# Fitting a nanobody to ribosomal protein bS6

A leucine on one of the target's strands sat at the centre of this site, ringed by greasy side chains from a nanobody's first and third binding loops, CDR1 and CDR3. The target was small ribosomal subunit protein bS6 from an Omnitrophica bacterium. Every structure and outcome here came from a model's prediction rather than an experiment.

Target sequence: MNNYEAIFIIKSDKEENIEKAINQITKNVTDNKGKVLKTEKWGNKRLAYPIKKHKEGAYIKLNFSLDPLQVVKLDKACKLISGILRALIIKK

Starting nanobody: QVQLVETGGGLVQAGGSLRLSCATSGFSMGMAELGWYRQAPGKERELVASIDDDGDTNYADSVKGRFTISRDNAKNTISLEMNSLKPDDTAVYYCNIIFGSLPGRFNWGQGTQVTVSS

Predicted starting complex, target first:
Amino acid sequence: MNNYEAIFIIKSDKEENIEKAINQITKNVTDNKGKVLKTEKWGNKRLAYPIKKHKEGAYIKLNFSLDPLQVVKLDKACKLISGILRALIIKK
Amino acid sequence: QVQLVETGGGLVQAGGSLRLSCATSGFSMGMAELGWYRQAPGKERELVASIDDDGDTNYADSVKGRFTISRDNAKNTISLEMNSLKPDDTAVYYCNIIFGSLPGRFNWGQGTQVTVSS
Repeated sequence: MNNYEAIFIIKSDKEENIEKAINQITKNVTDNKGKVLKTEKWGNKRLAYPIKKHKEGAYIKLNFSLDPLQVVKLDKACKLISGILRALIIKK
Repeated sequence: QVQLVETGGGLVQAGGSLRLSCATSGFSMGMAELGWYRQAPGKERELVASIDDDGDTNYADSVKGRFTISRDNAKNTISLEMNSLKPDDTAVYYCNIIFGSLPGRFNWGQGTQVTVSS
């Protein structure tokens, strides 16, 4: 089990879509036998460049623990979440 | 920690070709967008090419048709194939993550020098 920090940029056109994406991300972590340690909502921010035609997005920082062998599975599972514009999973 | 290491630069005659490589570590590439930048002396660093997580690419007009960016997530690399090089392409080339409005989060590498002689 290693500690990870992930930063997600989420489509922010509707508030309910932000919560839905957070719930899906959290479920993906727990489905891969990880544990979410902290979730930080950083609010909506203007993007320096458009991402998939969006000029702004909601930033979410997630701290979680996960077996390093499962990180690729988590990455693939989160890529299926249509509400995510970008994400980075960084080993702590 | 996030690391990006550029290699493959060198001295080449005009009309020649080079292939740059960027080795990445410390982050997952699967949902990331990455790009190649260049900086000539006395000029601002400029984005030359980008590739997103779906493999979609964008190029600066000055290199379109001559440069090709590619990614290999399994090897944690991106590459820049440069053909029909011109003296104006002379610069230090850098790779980096493109991630919304998080300036200063990812340090620049040393870059790799490309010098095109006439």

That leucine, L88, was covered by the binder's F27, I97, F99 and F106. Nearby, the binder's E33, D52 and D53 formed salt bridges with the target's R86, while the CDR1 backbone paired with the target's backbone at A87 and I89. Each step changed the best nanobody so far, called the incumbent.

## CDR3 and the face of the strands

Step 1 changed R to K at position 105, in CDR3, and predicted target engagement was comparable to the incumbent's. The arginine had formed a salt bridge with the target's E5, whereas lysine, despite sharing its charge, found no lasting partner. The binder's E33 meanwhile gained a hydrogen bond to the target's Y49. The bridge seemed dispensable, but without a gain, arginine stayed.

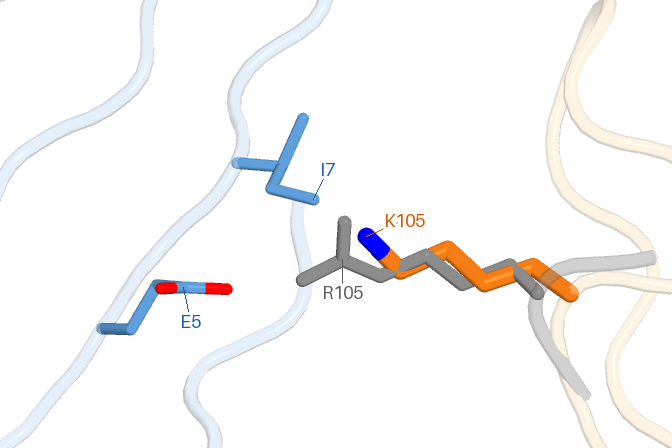
R to K at position 105 beside the target's E5 and I7, with the old side chain gray, the new one orange and target residues blue. These views use one predicted model apiece and draw its polar contacts as dashes; the text goes by what most predictions agree on, which may be fewer bonds.

In step 2, F to P at position 99 was predicted to leave binding about the same. The phenylalanine had rested against the target's I7, I9, R86, A87 and L88, and proline held on to none of them. New contacts elsewhere, including the binder's M31 against the target's I84, may have compensated, though the contacts did not really explain so mild a result. Proline was not kept.

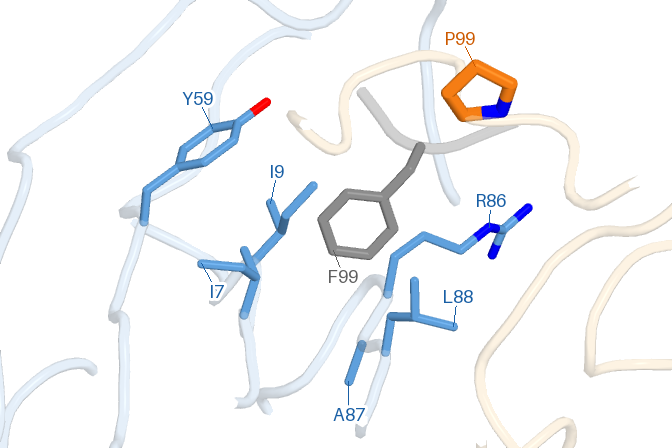
F to P at position 99, with the target's I7, I9, R86 and L88.

## Along the strand edge and around L88

Step 3, S to T at position 28 in CDR1, made the nanobody a better predicted binder. Serine had hydrogen-bonded to the target's D75 and paired backbones with its I89. Threonine kept the pairing, packed against both residues and made a side-chain hydrogen bond to the I89 backbone. Its branched shape suits extended strands, and its extra methyl group probably tightened the fit. This design became the incumbent.

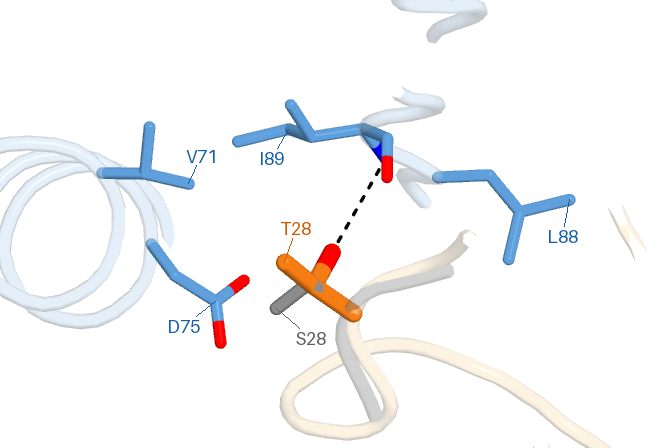
S to T at position 28, with the target's V71, D75, L88 and I89.

Step 4 changed F to S at position 106, and modelled engagement fell. The ring had lain against the target's L88, while the small, polar serine made no persistent contact. Losing part of the leucine's hydrophobic cover was the likely cost, and phenylalanine stayed.

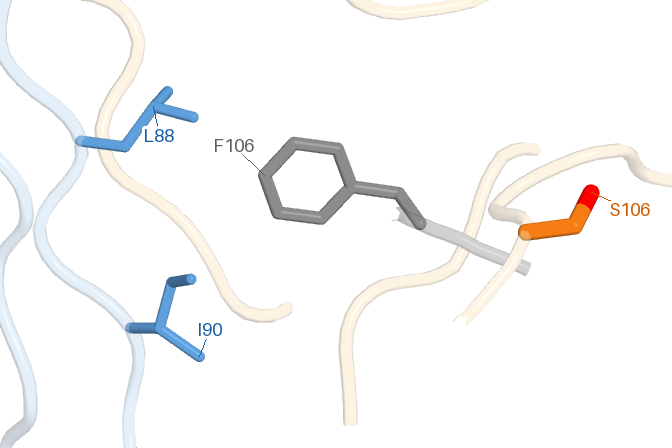
F to S at position 106, with the target's L88 and I90.

In step 5, L to M at position 102 was predicted to leave binding essentially unchanged. Leucine in the incumbent leaned on the target's Y59, and methionine did likewise. One medium-sized hydrophobic side chain apparently served as well as the other, so leucine remained.

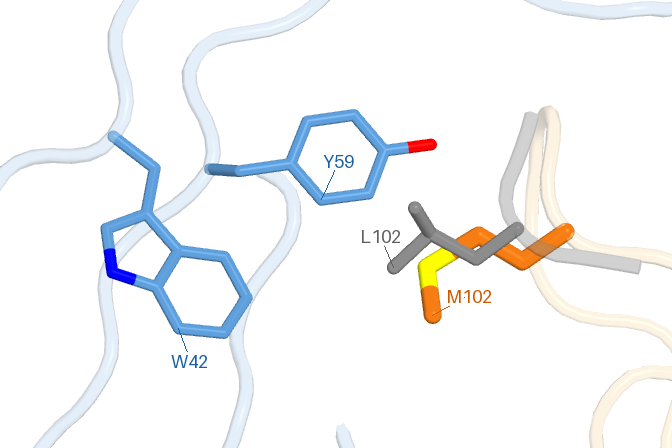
L to M at position 102, with the target's W42 and Y59.

Step 6 combined G to L at position 26 with R to Y at position 105, giving a poorer predicted binder. The glycine had only grazed the target, but leucine reached its L88. Tyrosine replaced the salt bridge to the target's E5 with a hydrogen bond and packed against its I7 and W42.

Meanwhile, the binder's F27 left L88 for the target's Y4, V71 and V72, and the binder's T28 lost its hydrogen bonds to the target's I89. This suggested that CDR1 had been pushed out of place, although neither change was tested alone. Both were dropped.

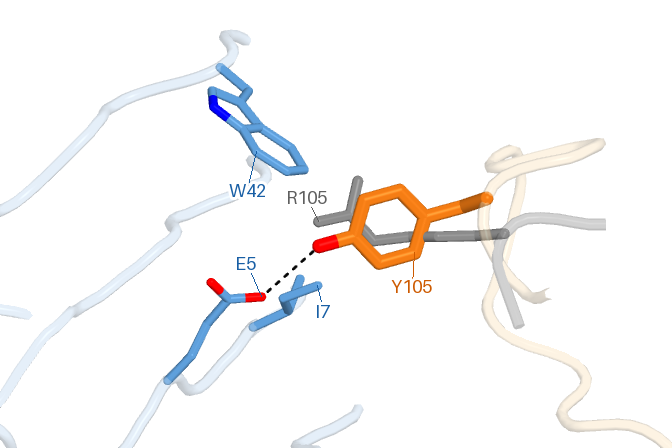
R to Y at position 105, with the target's E5, I7 and W42.

## The patch beside A87 and the rim near Y59

With A to V at position 32 in step 7, computed engagement stayed level with the incumbent's. Alanine had just brushed the target's A87 and L88. The larger valine packed against L88, but the binder's F99 lost touch with the target's F8. The gain and loss may have cancelled, and alanine was retained.

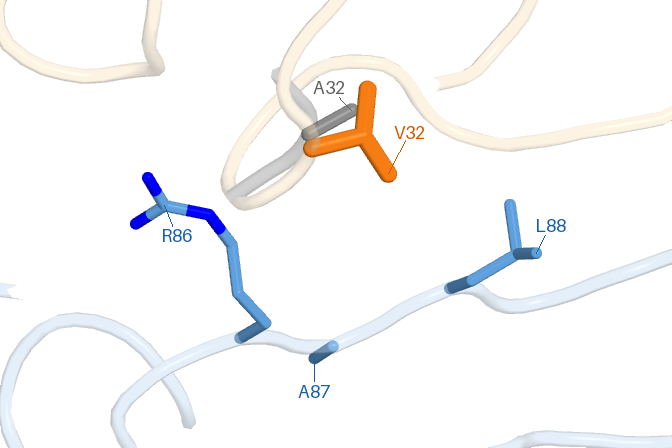
A to V at position 32, with the target's R86, A87 and L88.

In step 8, F to M at position 99 was predicted to strengthen binding. Methionine kept the ring's contacts with the target's I7, I9, R86, A87 and L88. It gave up packing against the target's F8 and Y59, but hydrogen-bonded to Y59 through its backbone, and the binder's M31 settled against the target's D75. A flexible hydrophobic chain may have fitted this patch more comfortably than a rigid ring. M99 joined T28 in the incumbent.

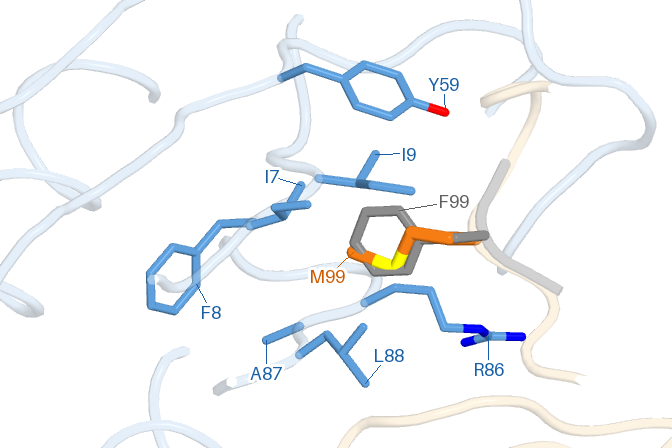
F to M at position 99, with the target's I7, F8, I9, Y59 and L88.

Step 9, S to L at position 101, yielded a weaker binder in the model. Serine had hydrogen-bonded to the backbone of the target's R46, touched its L47 and made a backbone hydrogen bond to its Y59. Leucine, with no hydroxyl to offer, only skimmed this rim, and the binder's neighbouring L102 came away from the target's I7 and Y59. The bulkier residue seemed to unseat this part of the loop, so serine stayed.

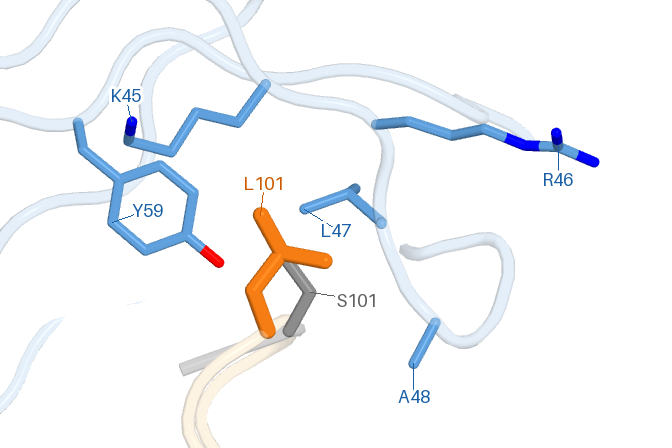
S to L at position 101, with the target's R46, L47 and Y59.

## From the helix at D75 across to the rim

Step 10 paired G to R at position 30 with A to V at position 32, and predicted engagement dropped. Glycine's backbone had hydrogen-bonded to the target's D75 and K79. Arginine instead packed against the target's D75 and K76, forming a salt bridge with the first but bringing its positive charge close to that of the second.

Valine again reached the target's L88, while the binder's T28 lost a hydrogen bond to the target's D75. Since valine alone had been neutral on an earlier incumbent, arginine or the combination was the likelier cause. Neither change was kept.

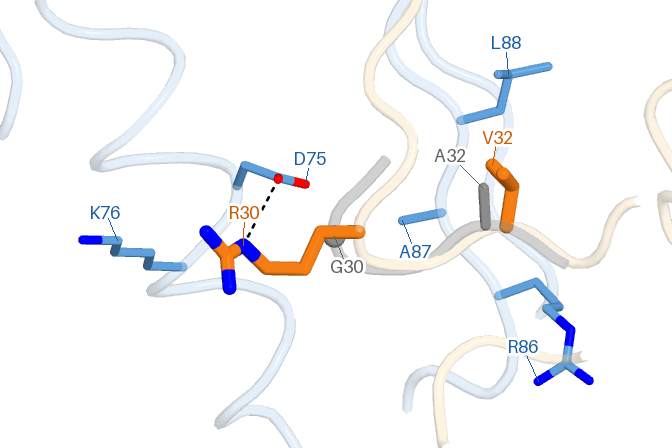
G to R at position 30 and A to V at position 32, with the target's D75, K76 and L88.

In step 11, M to F at position 99 together with S to K at position 101 was predicted to weaken binding. Phenylalanine covered the same patch as methionine but lacked its backbone hydrogen bond to the target's Y59. Lysine preserved serine's hydrogen bonds to the target's R46 and Y59 but lost the contact with its L47. Undoing step 8 plausibly contributed, while lysine's share could not be separated. The incumbent stood.

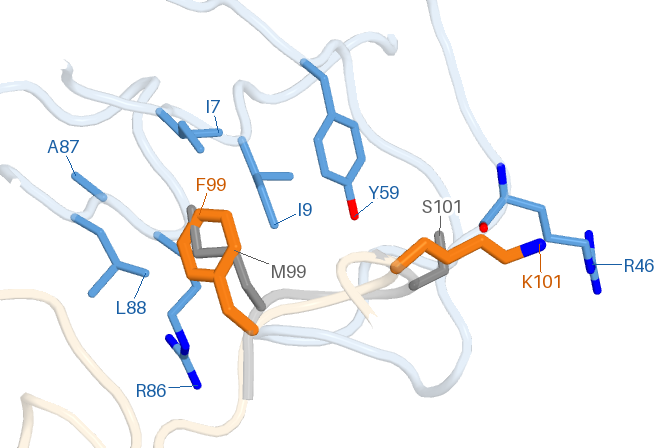
M to F at position 99 and S to K at position 101, with the target's I7, R46, Y59 and L88.

Step 12 brought G to M at position 26 and T to I at position 28, producing a poorer predicted binder. Both positions kept their backbone pairing, with the target's K91 and I89 respectively. Isoleucine added packing against the target's V71 but could not make threonine's side-chain hydrogen bonds, and the binder's G30 lost its bonds to the target's D75 and K79. That polar network may have been worth more than the added packing, though the two changes were not separated. Both were discarded.

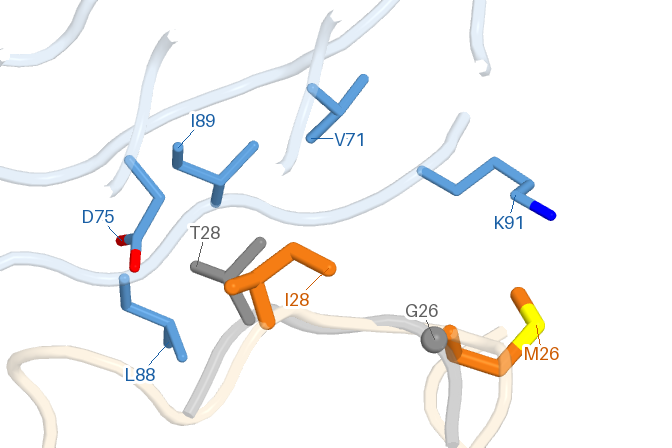
T to I at position 28 and G to M at position 26, with the target's V71, D75, I89 and K91.

Step 13 changed A to L at position 32, and modelled engagement declined. Like valine, leucine reached the target's L88. However, the binder's T28 lost its side-chain hydrogen bond to the target's I89, and the binder's M31 shifted from the target's D75 toward its I84 and R86. There appeared to be room for valine here, while leucine disturbed its neighbours. Alanine stayed.

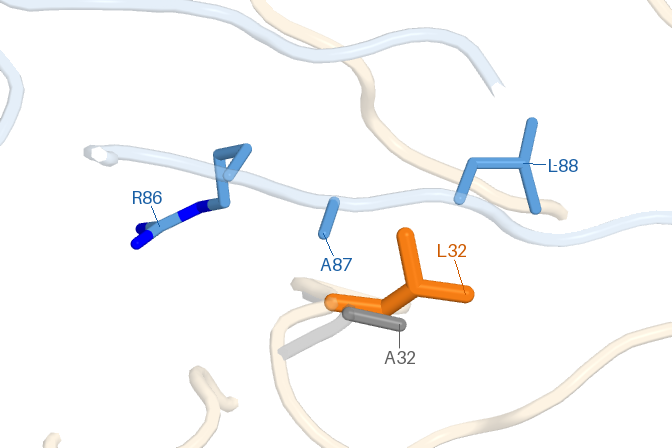
A to L at position 32, with the target's R86, A87 and L88.

In step 14, F to Y at position 27 was predicted to loosen binding. Tyrosine kept the contact with the target's L88 and added its I90. Yet the binder's T28 lost its side-chain hydrogen bonds to the target's D75 and I89, and the binder's M31 also came off D75. Accommodating the hydroxyl probably nudged the loop, and the change was dropped.

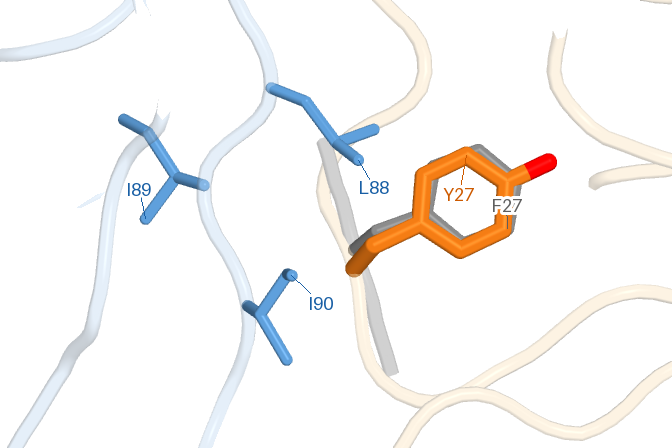
F to Y at position 27, with the target's L88, I89 and I90.

Step 15 combined G to L at position 30 with R to P at position 105, giving a better predicted binder. Leucine traded glycine's backbone hydrogen bonds for packing against the target's D75, K76 and K79. Although these helix residues are charged, their carbon stems offer a surface that an uncharged side chain can lie on without repulsion.

Proline gave up arginine's contacts with the target's E5 and I7. Elsewhere in CDR3, G100 gained a backbone pairing with the target's A48, and the binder's L102 settled against the target's A48 and Y49. Proline may have favored a different loop shape, but neither change could be credited alone. Both were carried forward.

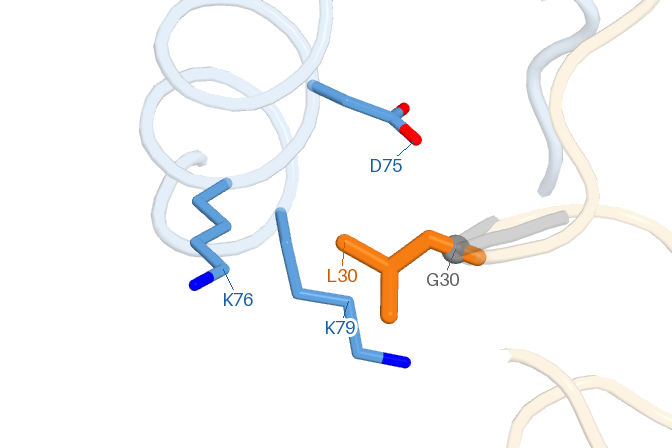
G to L at position 30, with the target's D75, K76 and K79.

Step 16 changed S to F at position 101, and predicted engagement fell sharply. In this incumbent, serine made only glancing contact with the target. Phenylalanine packed against the target's K45 and Y59, and new salt bridges appeared between CDR2 and the target's K52, but the binder's L102 lost the target's A48. The contacts alone did not explain so large a drop, although crowding of the loop would also fit the earlier results with leucine and lysine. Serine stayed.

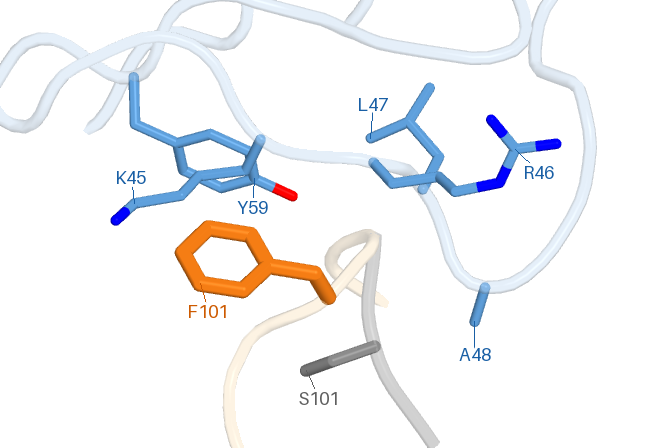
S to F at position 101, with the target's K45, A48 and Y59.

## The whole interface

The best design came from step 15, and its predicted binding was far better than the starting nanobody's, with a confidently modelled interface. It carried S to T at position 28, G to L at position 30, F to M at position 99 and R to P at position 105.

Final nanobody: QVQLVETGGGLVQAGGSLRLSCATSGFTMLMAELGWYRQAPGKERELVASIDDDGDTNYADSVKGRFTISRDNAKNTISLEMNSLKPDDTAVYYCNIIMGSLPGPFNWGQGTQVTVSS

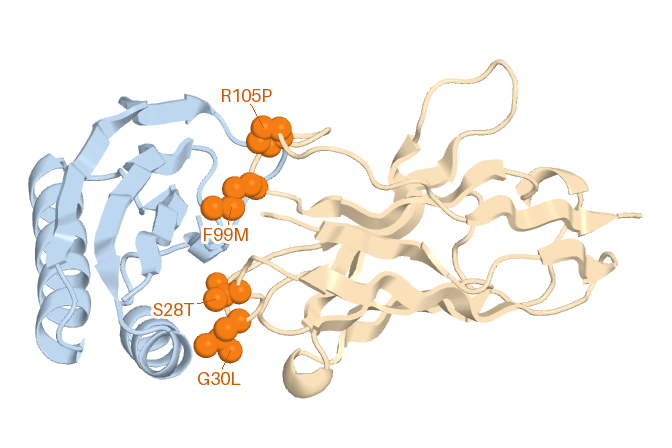
The final complex, with the target pale blue, the binder pale orange and the side chains that differ from the start as orange spheres.

The predictions favored a binder that covered the target's L88 with hydrophobic side chains: phenylalanine at positions 27 and 106, and methionine at 99. They also favored keeping CDR1 paired with the target's strand, with threonine at 28 supplying both packing and a hydroxyl. Leucine at 30, against the helix, was favored in combination with proline at 105, and no salt bridge to the target's E5 was needed. The binder's M31 and I97, and its acidic E33, D52 and D53 around the target's R86, also formed part of the final interface, though they were never varied.

The predictions favored small residues at binder positions 32 and 101, with valine tolerated at 32 and serine preferred at 101. They argued against serine at 106, tyrosine at 27 and especially phenylalanine at 101. Larger residues at 26, isoleucine at 28 and arginine at 30 were disfavored too, but only as parts of paired changes. Extra packing generally brought no predicted benefit when it cost the binder's T28 a hydrogen bond to the target's strand.